The starting design was an 84-residue minibinder directed at an SCP2 domain-containing protein from unclassified Alphaproteobacteria. All structures and effects on binding described here are a prediction model's estimates, and none was measured.

Target sequence: MDKMSHVITHCIEQLPGLVNGNPQLVWRGRFLNTTFLMKIDSRPYYVTIKEGRIEDIQSGPALLRSWSFAVKASTQAWLKHWETFPEPGWHDIFSMAKTGQASIEGDLHPLMANLRYVKEVLAAPRAMIGG

Starting binder sequence: ELRFELKDKDSNTIVYRASDSIGDNEDEVEYYDLEKLPPGDYSLTVFSTVDGKEYTVTYDLEIDKEQILQFDIEMLLYLLEKYQ

A model of the two together, with the target as the first chain:
């Protein structure tokens, strides 16, 4: 638990740098302005995107915090998704959702409008964990 | 077989349609990039035919500024299962 939680926390801490430091990725998401929820087991992370840059990530209790869409999965599921070459079924958030390993909730419009961007953001920790 | 249509609800016209085969060995996700769509109300209808039976789902979309829409086969399959 503690080791995997540390890996997750570190990945989230690095996420703004991984995204914002990639000009091609920022440009791809340049029209996206939203807050989405990335939930890892019971740990919510509210990721605020402004014009393709991660402006802020807030963690902790979320009684009244709004978000447009959410991607929720277990720590183990996220770590499998973040392998450099994920196995089939773990490579894509929708494949994970179809097998019950993730859930995708809320308004899918921002996701449809920025599909490549959002998938790349959620997969960005592969650059850290891959091996 | 998977098909989808995007309809502009204000003009009642189909502005995009495509089809694809399901289950091929692809390592990359193939994206369908629609050209910039004007603001308006749209509906996305996804059709799947399995063993001669057709399954459909329609998802409503509001576009408040000109933008490109993207789909891929994994997202379309998810919509079919989730929103029936």
């Amino acid at each position: 638990m503690d080791k995997m939680s540390h890996v997750i926390t570190h990945c989230i801490e690095q996420l703004p740098g991984l995204v914002n430091g990639n000009p091609q990725l920022v440009w791809r998401g340049r029209f996206l302005n939203t807050t989405f929820l990335m939930k890892i087991d019971s740990r919510p992370y509210y990721v605020t995107i402004k014009e393709g840059r991660i402006e802020d990530i807030q963690s902790g209790p979320a009684l009244l915090r709004s978000w447009s869409f959410a991607v929720k999965a277990s720590t183990q599921a996220w770590l499998k998704h973040w392998e450099t070459f994920p196995e089939p079924g773990w490579h894509d958030i929708f494949s994970m959702a179809k097998t019950g390993q993730a859930s995708i909730e809320g308004d899918l419009h921002p996701l449809m409008a920025n599909l490549r961007y959002v998938k790349e953001v959620l997969a960005a920790p592969r650059a850290m964990i891959g091996g | 077989e998977l098909r989808f249509e995007l309809k502009d609800k204000d003009s009642n016209t189909i502005v995009y349609r495509a089809s694809d085969s399901i289950g091929d060995n692809e390592d990359e996700v193939e994206y369908y990039d629609l050209e910039k769509l004007p603001p308006g109300d749209y509906s996305l209808t996804v059709f799947s035919t399995v063993d001669g039976k057709e399954y459909t789902v329609t998802y409503d979309l509001e576009i408040d500024k000109e933008q490109i829409l993207q789909f891929d086969i994994e997202m379309l399959l998810y919509l079919l299962e989730k929103y029936q």

The binder lay across a largely helical surface, surrounding the target's M112 with its own L44, Y59, L61, F71, M75 and L79. Binder Q70, in strand 6, hydrogen-bonded to the backbone of target M112, L115 and R116, and the loop residue D72 formed a salt bridge with target K119. The binder's helix placed M75 and Y78 against target F94, and E74 near the like-charged target D92. All mutations were made in the binder, each trial building on the best design so far.

Trial 1, D33F/L44F, left predicted affinity about the same and was not kept. In strand 3, F33 gave up the aspartate's salt bridge to target R116, while in strand 4, F44 met target M112 as leucine had. Neither the bridge nor the smaller side chain appeared essential, although contacts gained and lost elsewhere may have offset each other.

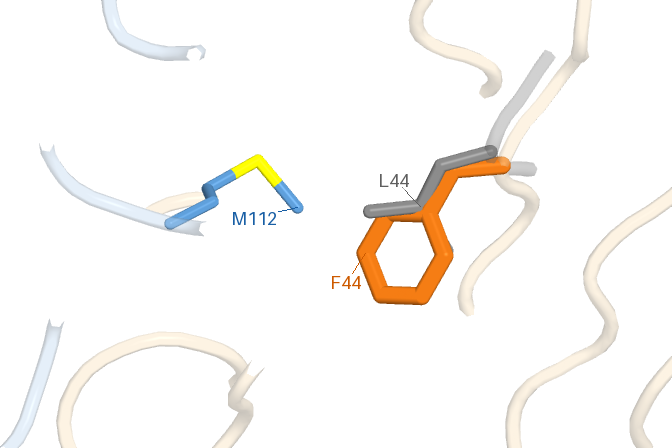
L44F beside target M112, with the old side chain in gray, the new one in orange and target residues in blue. In every panel, a dashed line is a polar contact in that particular model; the text goes by what most predictions agree on, which may be fewer bonds.

In trial 2, D72F/Y83V came out behind in the prediction, and the model could not place the binder reliably. Phenylalanine could not reproduce the salt bridge from D72 to target K119, and valine offered less reach than the helix residue Y83, which had rested on target L108. Either loss could have been responsible.

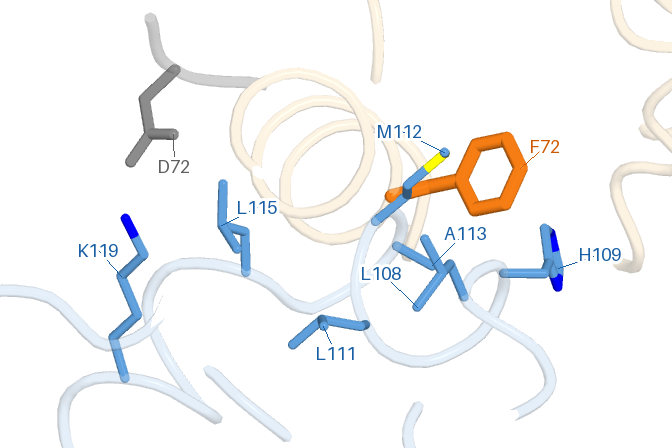
D72F laid onto the earlier design's pose, with target M112, L115 and K119 among the residues shown.

Predicted affinity increased with D27T/I68S in trial 3, and this became the best design so far. Both positions lay in loops. D27 had made no consistent contact, whereas T27 grazed target H91, and S68 brushed target A113 much as isoleucine had. These faint contacts did not explain the gain.

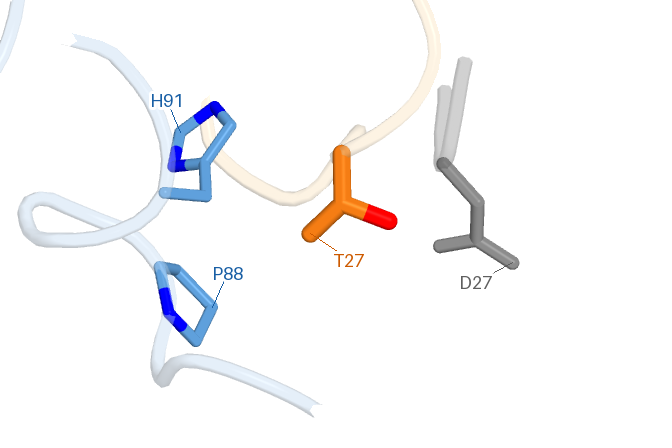
D27T near target P88 and H91.

L69D/E81D, in trial 4, was far less likely to bind, by the model, and had no dependable binding mode. L69 in strand 6 had covered target M112 and A113, a nonpolar surface where a carboxylate would be costly to bury. That seemed the likelier cause, though shortening the helix residue E81 may also have disturbed its contact with target K98.

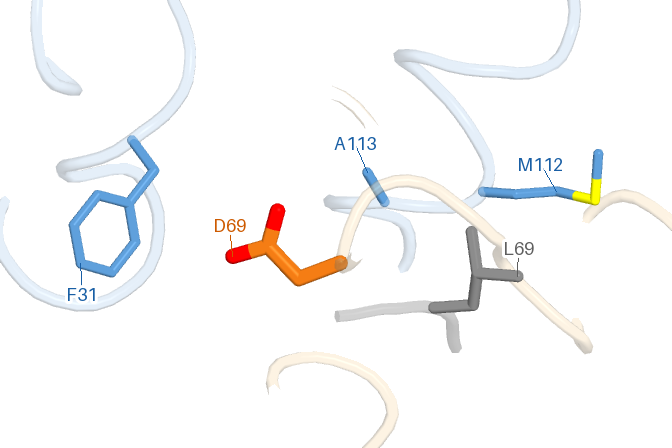
L69D laid onto the earlier design's pose, with target F31, M112 and A113.

Trial 5 introduced E62K/E81K, which finished level in the prediction and was set aside. K62, in strand 5, hydrogen-bonded to target H109 through its backbone, an interaction open to most residues. K81 still lay against target K98 and also bonded to its backbone, suggesting that neither binder position needed a negative charge.

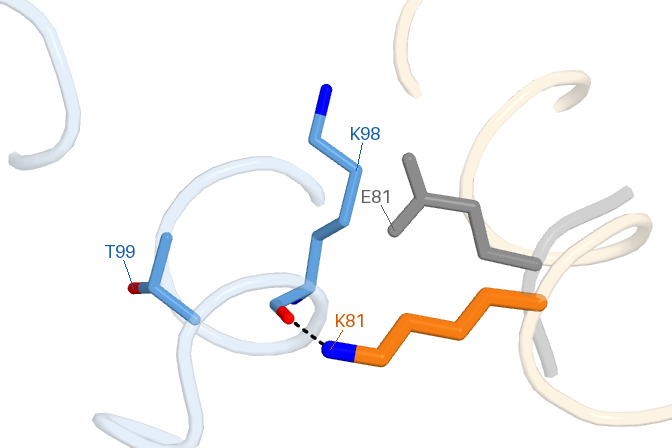
E81K beside target K98 and T99.

With S68V/M75R in trial 6, predicted affinity decreased sharply, and no reliable complex emerged. S68 had been peripheral, but M75 had reached from the helix into the patch formed by target F94, M112 and L115. Placing a charged arginine among these hydrophobic side chains was the more plausible problem.

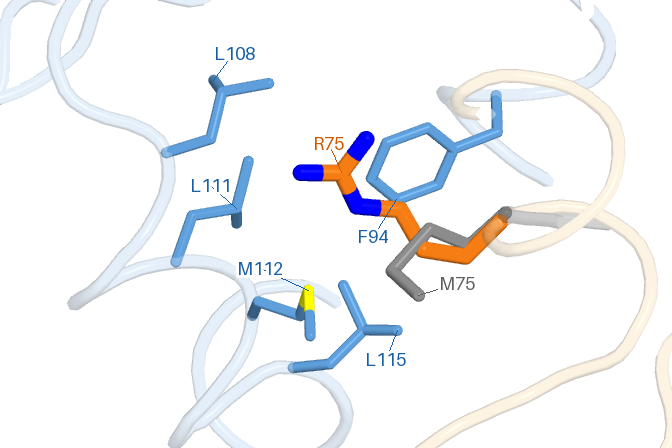
M75R among target F94, L108, L111, M112 and L115.

The helix mutations E81I/K82E of trial 7 made little difference to predicted affinity and were not retained. I81 kept the contact with target K98, while E82 lost the lysine's glancing contact with target I104. Binder E74 picked up a salt bridge to target K98, with no net benefit evident.

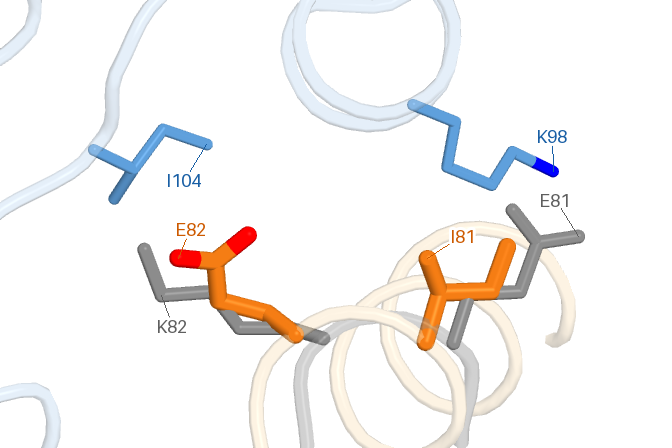
E81I and K82E with target K98 and I104.

In trial 8, Q70M/F71I was about as likely to bind, by the model, as the best design so far, which stayed in place. M70 preserved the backbone pairing with target M112 and lay against target L115, but lost the glutamine's hydrogen bonds to the backbone of target L115 and R116. I71 left target M112 and only skimmed L115. Strand 6 thus appeared to accept different nonpolar side chains while its backbone stayed paired.

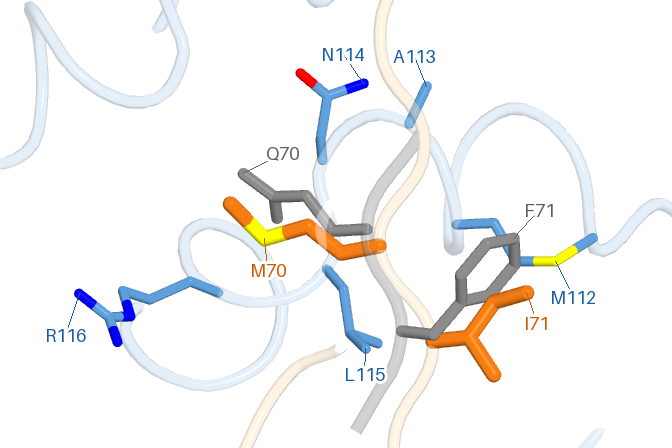
Q70M and F71I along target residues M112 to R116.

L61G/E62K fell behind in the prediction in trial 9, and its placement became uncertain. E62K had been tolerated in trial 5, which pointed to L61G. Glycine removed the side chain that had lain on target M112, and its flexibility may also have loosened strand 5.

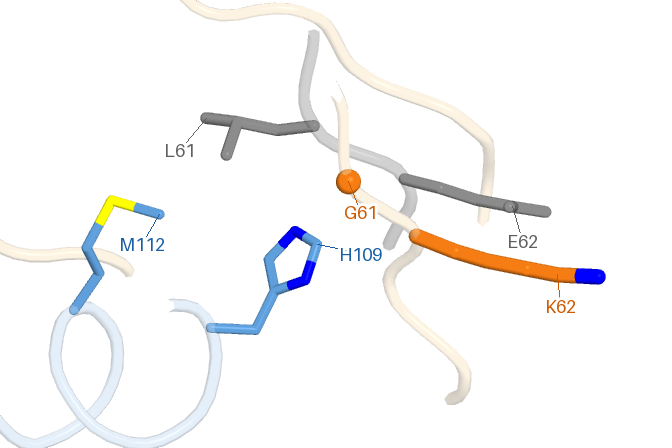
L61G and E62K near target H109 and M112.

Trial 10, L61A/Q70R, brought a large decrease in predicted affinity, again without a trustworthy pose. Alanine also stripped away most of the leucine that had met target M112. Arginine replaced the glutamine that had bonded to the backbone of target L115 and R116, and may have been repelled by the latter. The two effects could not be separated.

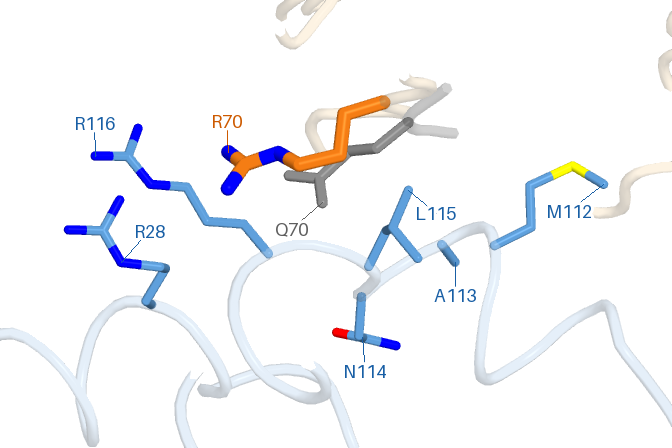
Q70R with target R28 and residues M112 to R116.

E74Y/M75F, in trial 11, came out far ahead in the prediction and was carried forward. E74 had hydrogen-bonded to target S95 but sat close to the negative target D92. Y74 removed that like-charge pairing, lay against target H91 and D92, and hydrogen-bonded to H91. F75 met target F94, M112 and L115 as methionine had, perhaps filling the patch better with its rigid ring. Either helix mutation, or both, could have supplied the gain.

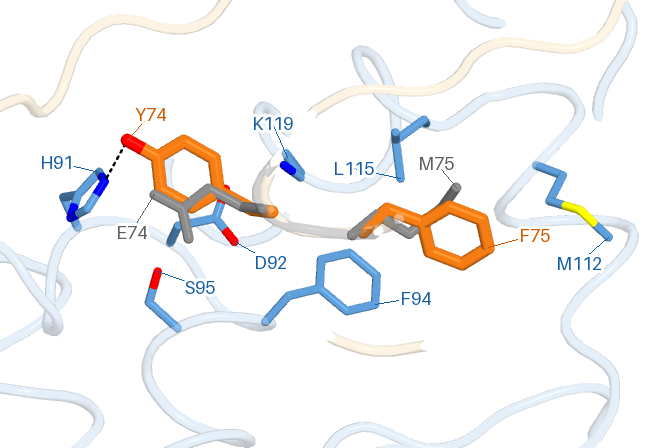
E74Y and M75F with target H91, D92, F94, S95, M112, L115 and K119.

The D72Y/E81Q variant of trial 12 was much less likely to bind, by the model, which found no convincing arrangement for it. Both mutations removed salt bridges, from binder D72 to target K119 and from binder E81 to target K98. Since position 81 had accepted lysine and isoleucine, D72Y was the stronger suspect, even though the aspartate itself lay near target D92.

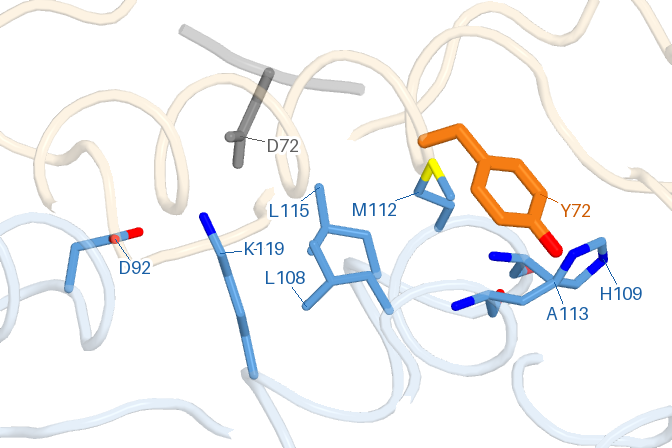
D72Y laid onto the earlier design's pose, with target D92, L115 and K119 among the residues shown.

Predicted affinity decreased in trial 13, with S68V/Y78F. V68 only brushed target M112 and A113. In the helix, F78 kept the ring contacts with target F94 and A97 and also met target I104, but lacked the hydroxyl that had bonded to the I104 backbone. Losing that bond was a plausible cause, although S68V was not tested alone.

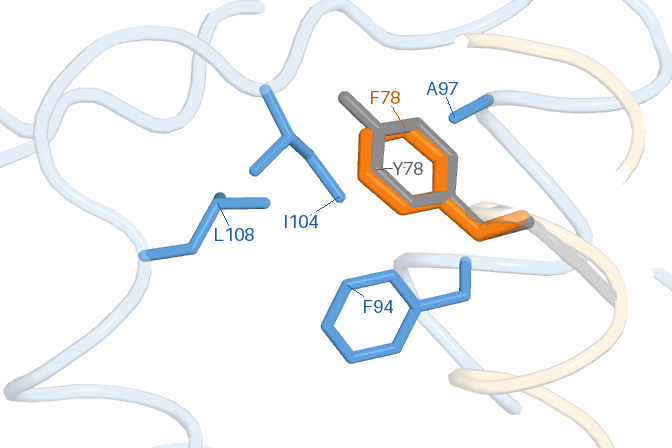
Y78F with target F94, A97, I104 and L108.

Trial 14 combined E26K/L69I and came out behind in the prediction. The loop residue K26 grazed target P88 and H91, adding little over glutamate. I69 still met target M112, but binder F71 and D72 lost their contacts with target M112 and L115, respectively. The beta-branched isoleucine may have shifted this stretch of the binder.

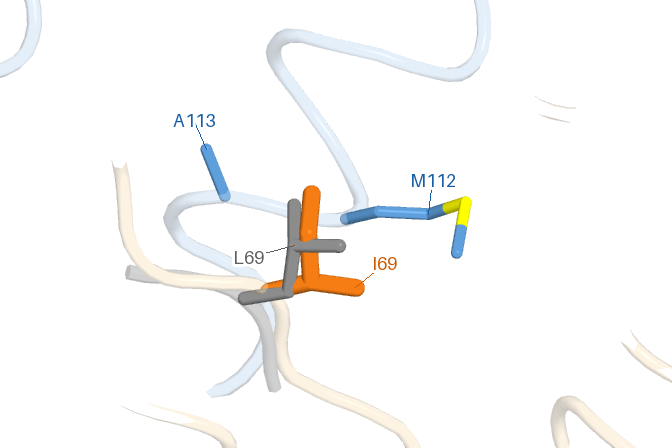
L69I beside target M112 and A113.

E26P/P39K, in trial 15, was more likely to bind, by the model, and became the best design so far. Whereas E26 had only skimmed target H91, P26 rested against target P88 and hydrogen-bonded to H91 through its backbone. Proline may have held the loop in a suitable shape. Position 39, also in a loop, had no consistent target contact before or after, though an indirect contribution remained possible.

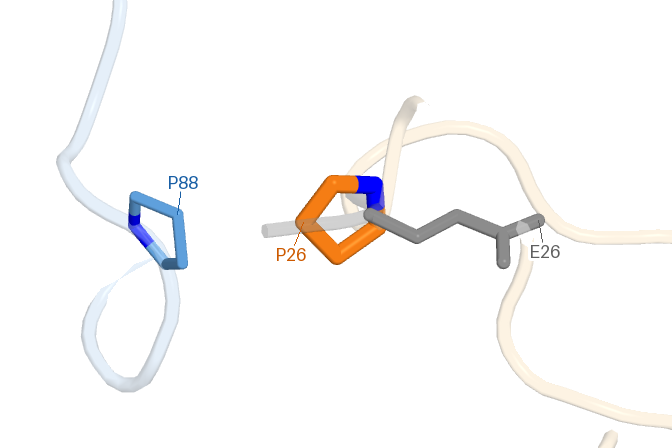
E26P beside target P88.

In trial 16, F71Y/D72R lowered predicted affinity greatly and left the binding mode unresolved. Tyrosine added a polar hydroxyl to a ring that had lain on target M112. Arginine reversed the charge facing target K119, so that, as with the earlier replacements of D72, the salt bridge could not form.

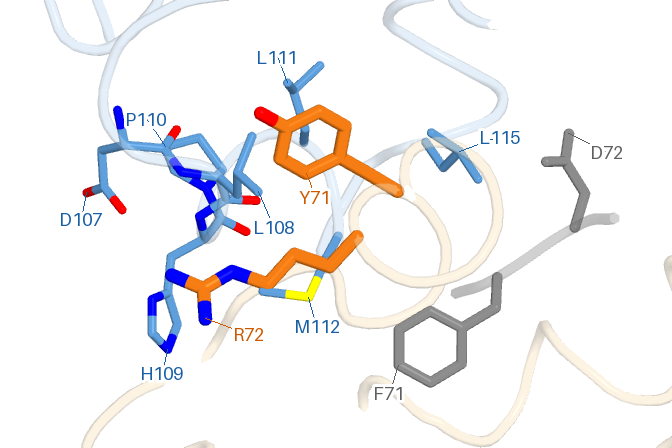
F71Y and D72R laid onto the earlier design's pose, with target residues including L108, M112 and L115.

Q67E/Q70E drew level in the prediction in trial 17 and was not adopted. The loop residue E67 hydrogen-bonded to target H109, and E70 kept the glutamine's hydrogen bonds while adding a salt bridge to target R116. These additions brought no clear advantage, possibly because exposed polar contacts compete with water, or because binder L61 lost contact with target M112.

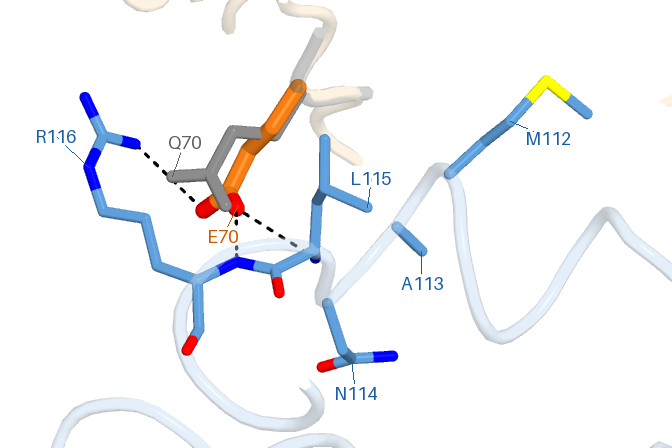
Q70E along target residues M112 to R116.

Trial 18, T27V/F71E, fell far behind in the prediction, with no credible placement on the target. Valine removed the hydroxyl from T27, which had lain against target H91, but kept its shape. The more drastic change, and the likelier cause, was putting a carboxylate where F71 had covered target M112.

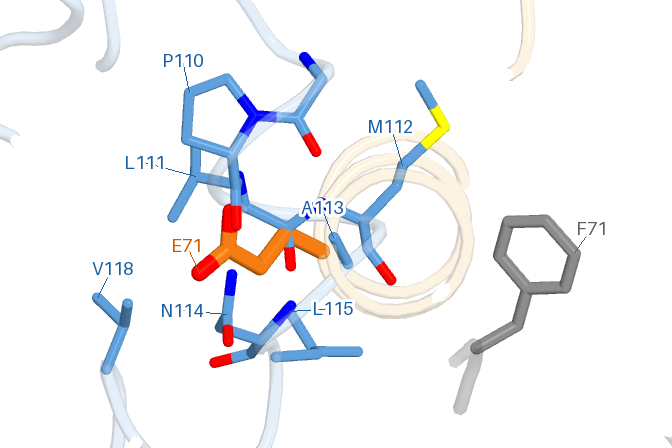
F71E laid onto the earlier design's pose, with target residues including L111, M112, L115 and V118.

Y59M/L69E produced a large decrease in predicted affinity in trial 19. In strand 5, M59 no longer held the tyrosine's contacts with target L108 and M112. E69 also left target M112 and instead hydrogen-bonded to target H109. That bond apparently could not make up for the lost hydrophobic cover.

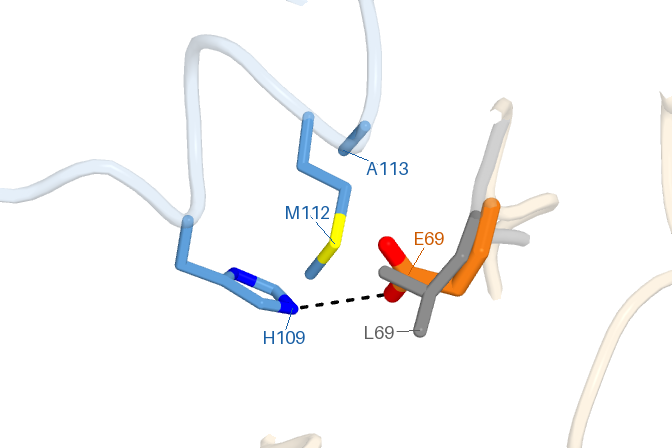
L69E with target H109, M112 and A113.

The best design overall came from trial 15 and carried E26P/D27T/P39K/I68S/E74Y/M75F. It was far more likely to bind, by the model, than the starting design, and its interface was predicted with confidence.

Final binder sequence: ELRFELKDKDSNTIVYRASDSIGDNPTEVEYYDLEKLPKGDYSLTVFSTVDGKEYTVTYDLEIDKEQSLQFDIYFLLYLLEKYQ

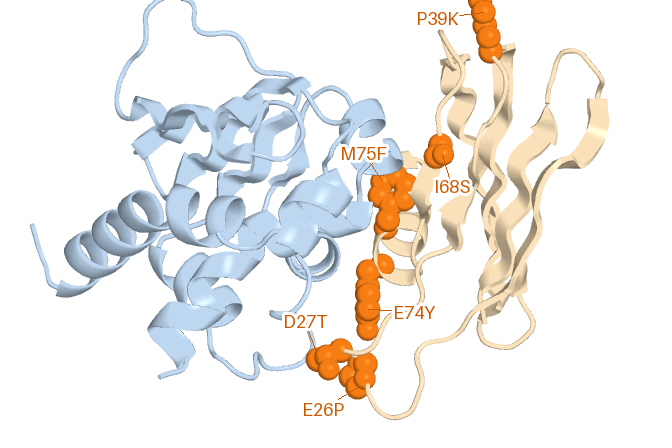
The whole final complex, with the target in pale blue, the binder in pale orange and side chains that differ from the start as orange spheres.

Overall, the predictions favored hydrophobic cover over the target's M112 and nearby F94, L108 and L115, supplied by binder Y59, L61, L69, F71 and F75. Polar anchors bordered this patch: the backbone of binder position 70 paired with target M112, binder D72 bridged to target K119, and the hydroxyl of binder Y78 reached the backbone of target I104. Near the target loop bearing P88, H91 and D92, the favored designs had uncharged P26, T27 and Y74 in place of acidic residues. Binder positions 62 and 81 tolerated charge reversal, and position 70 accepted glutamine, methionine or glutamate.

The changes to avoid, by the model, were charges at binder positions 69, 71 or 75, small residues at 61, and aromatic or positive replacements for D72. Less firmly, the predictions favored retaining Y59, leucine at 69 and the Y78 hydroxyl. Because mutations were tried in pairs, these preferences for individual positions remained inferences.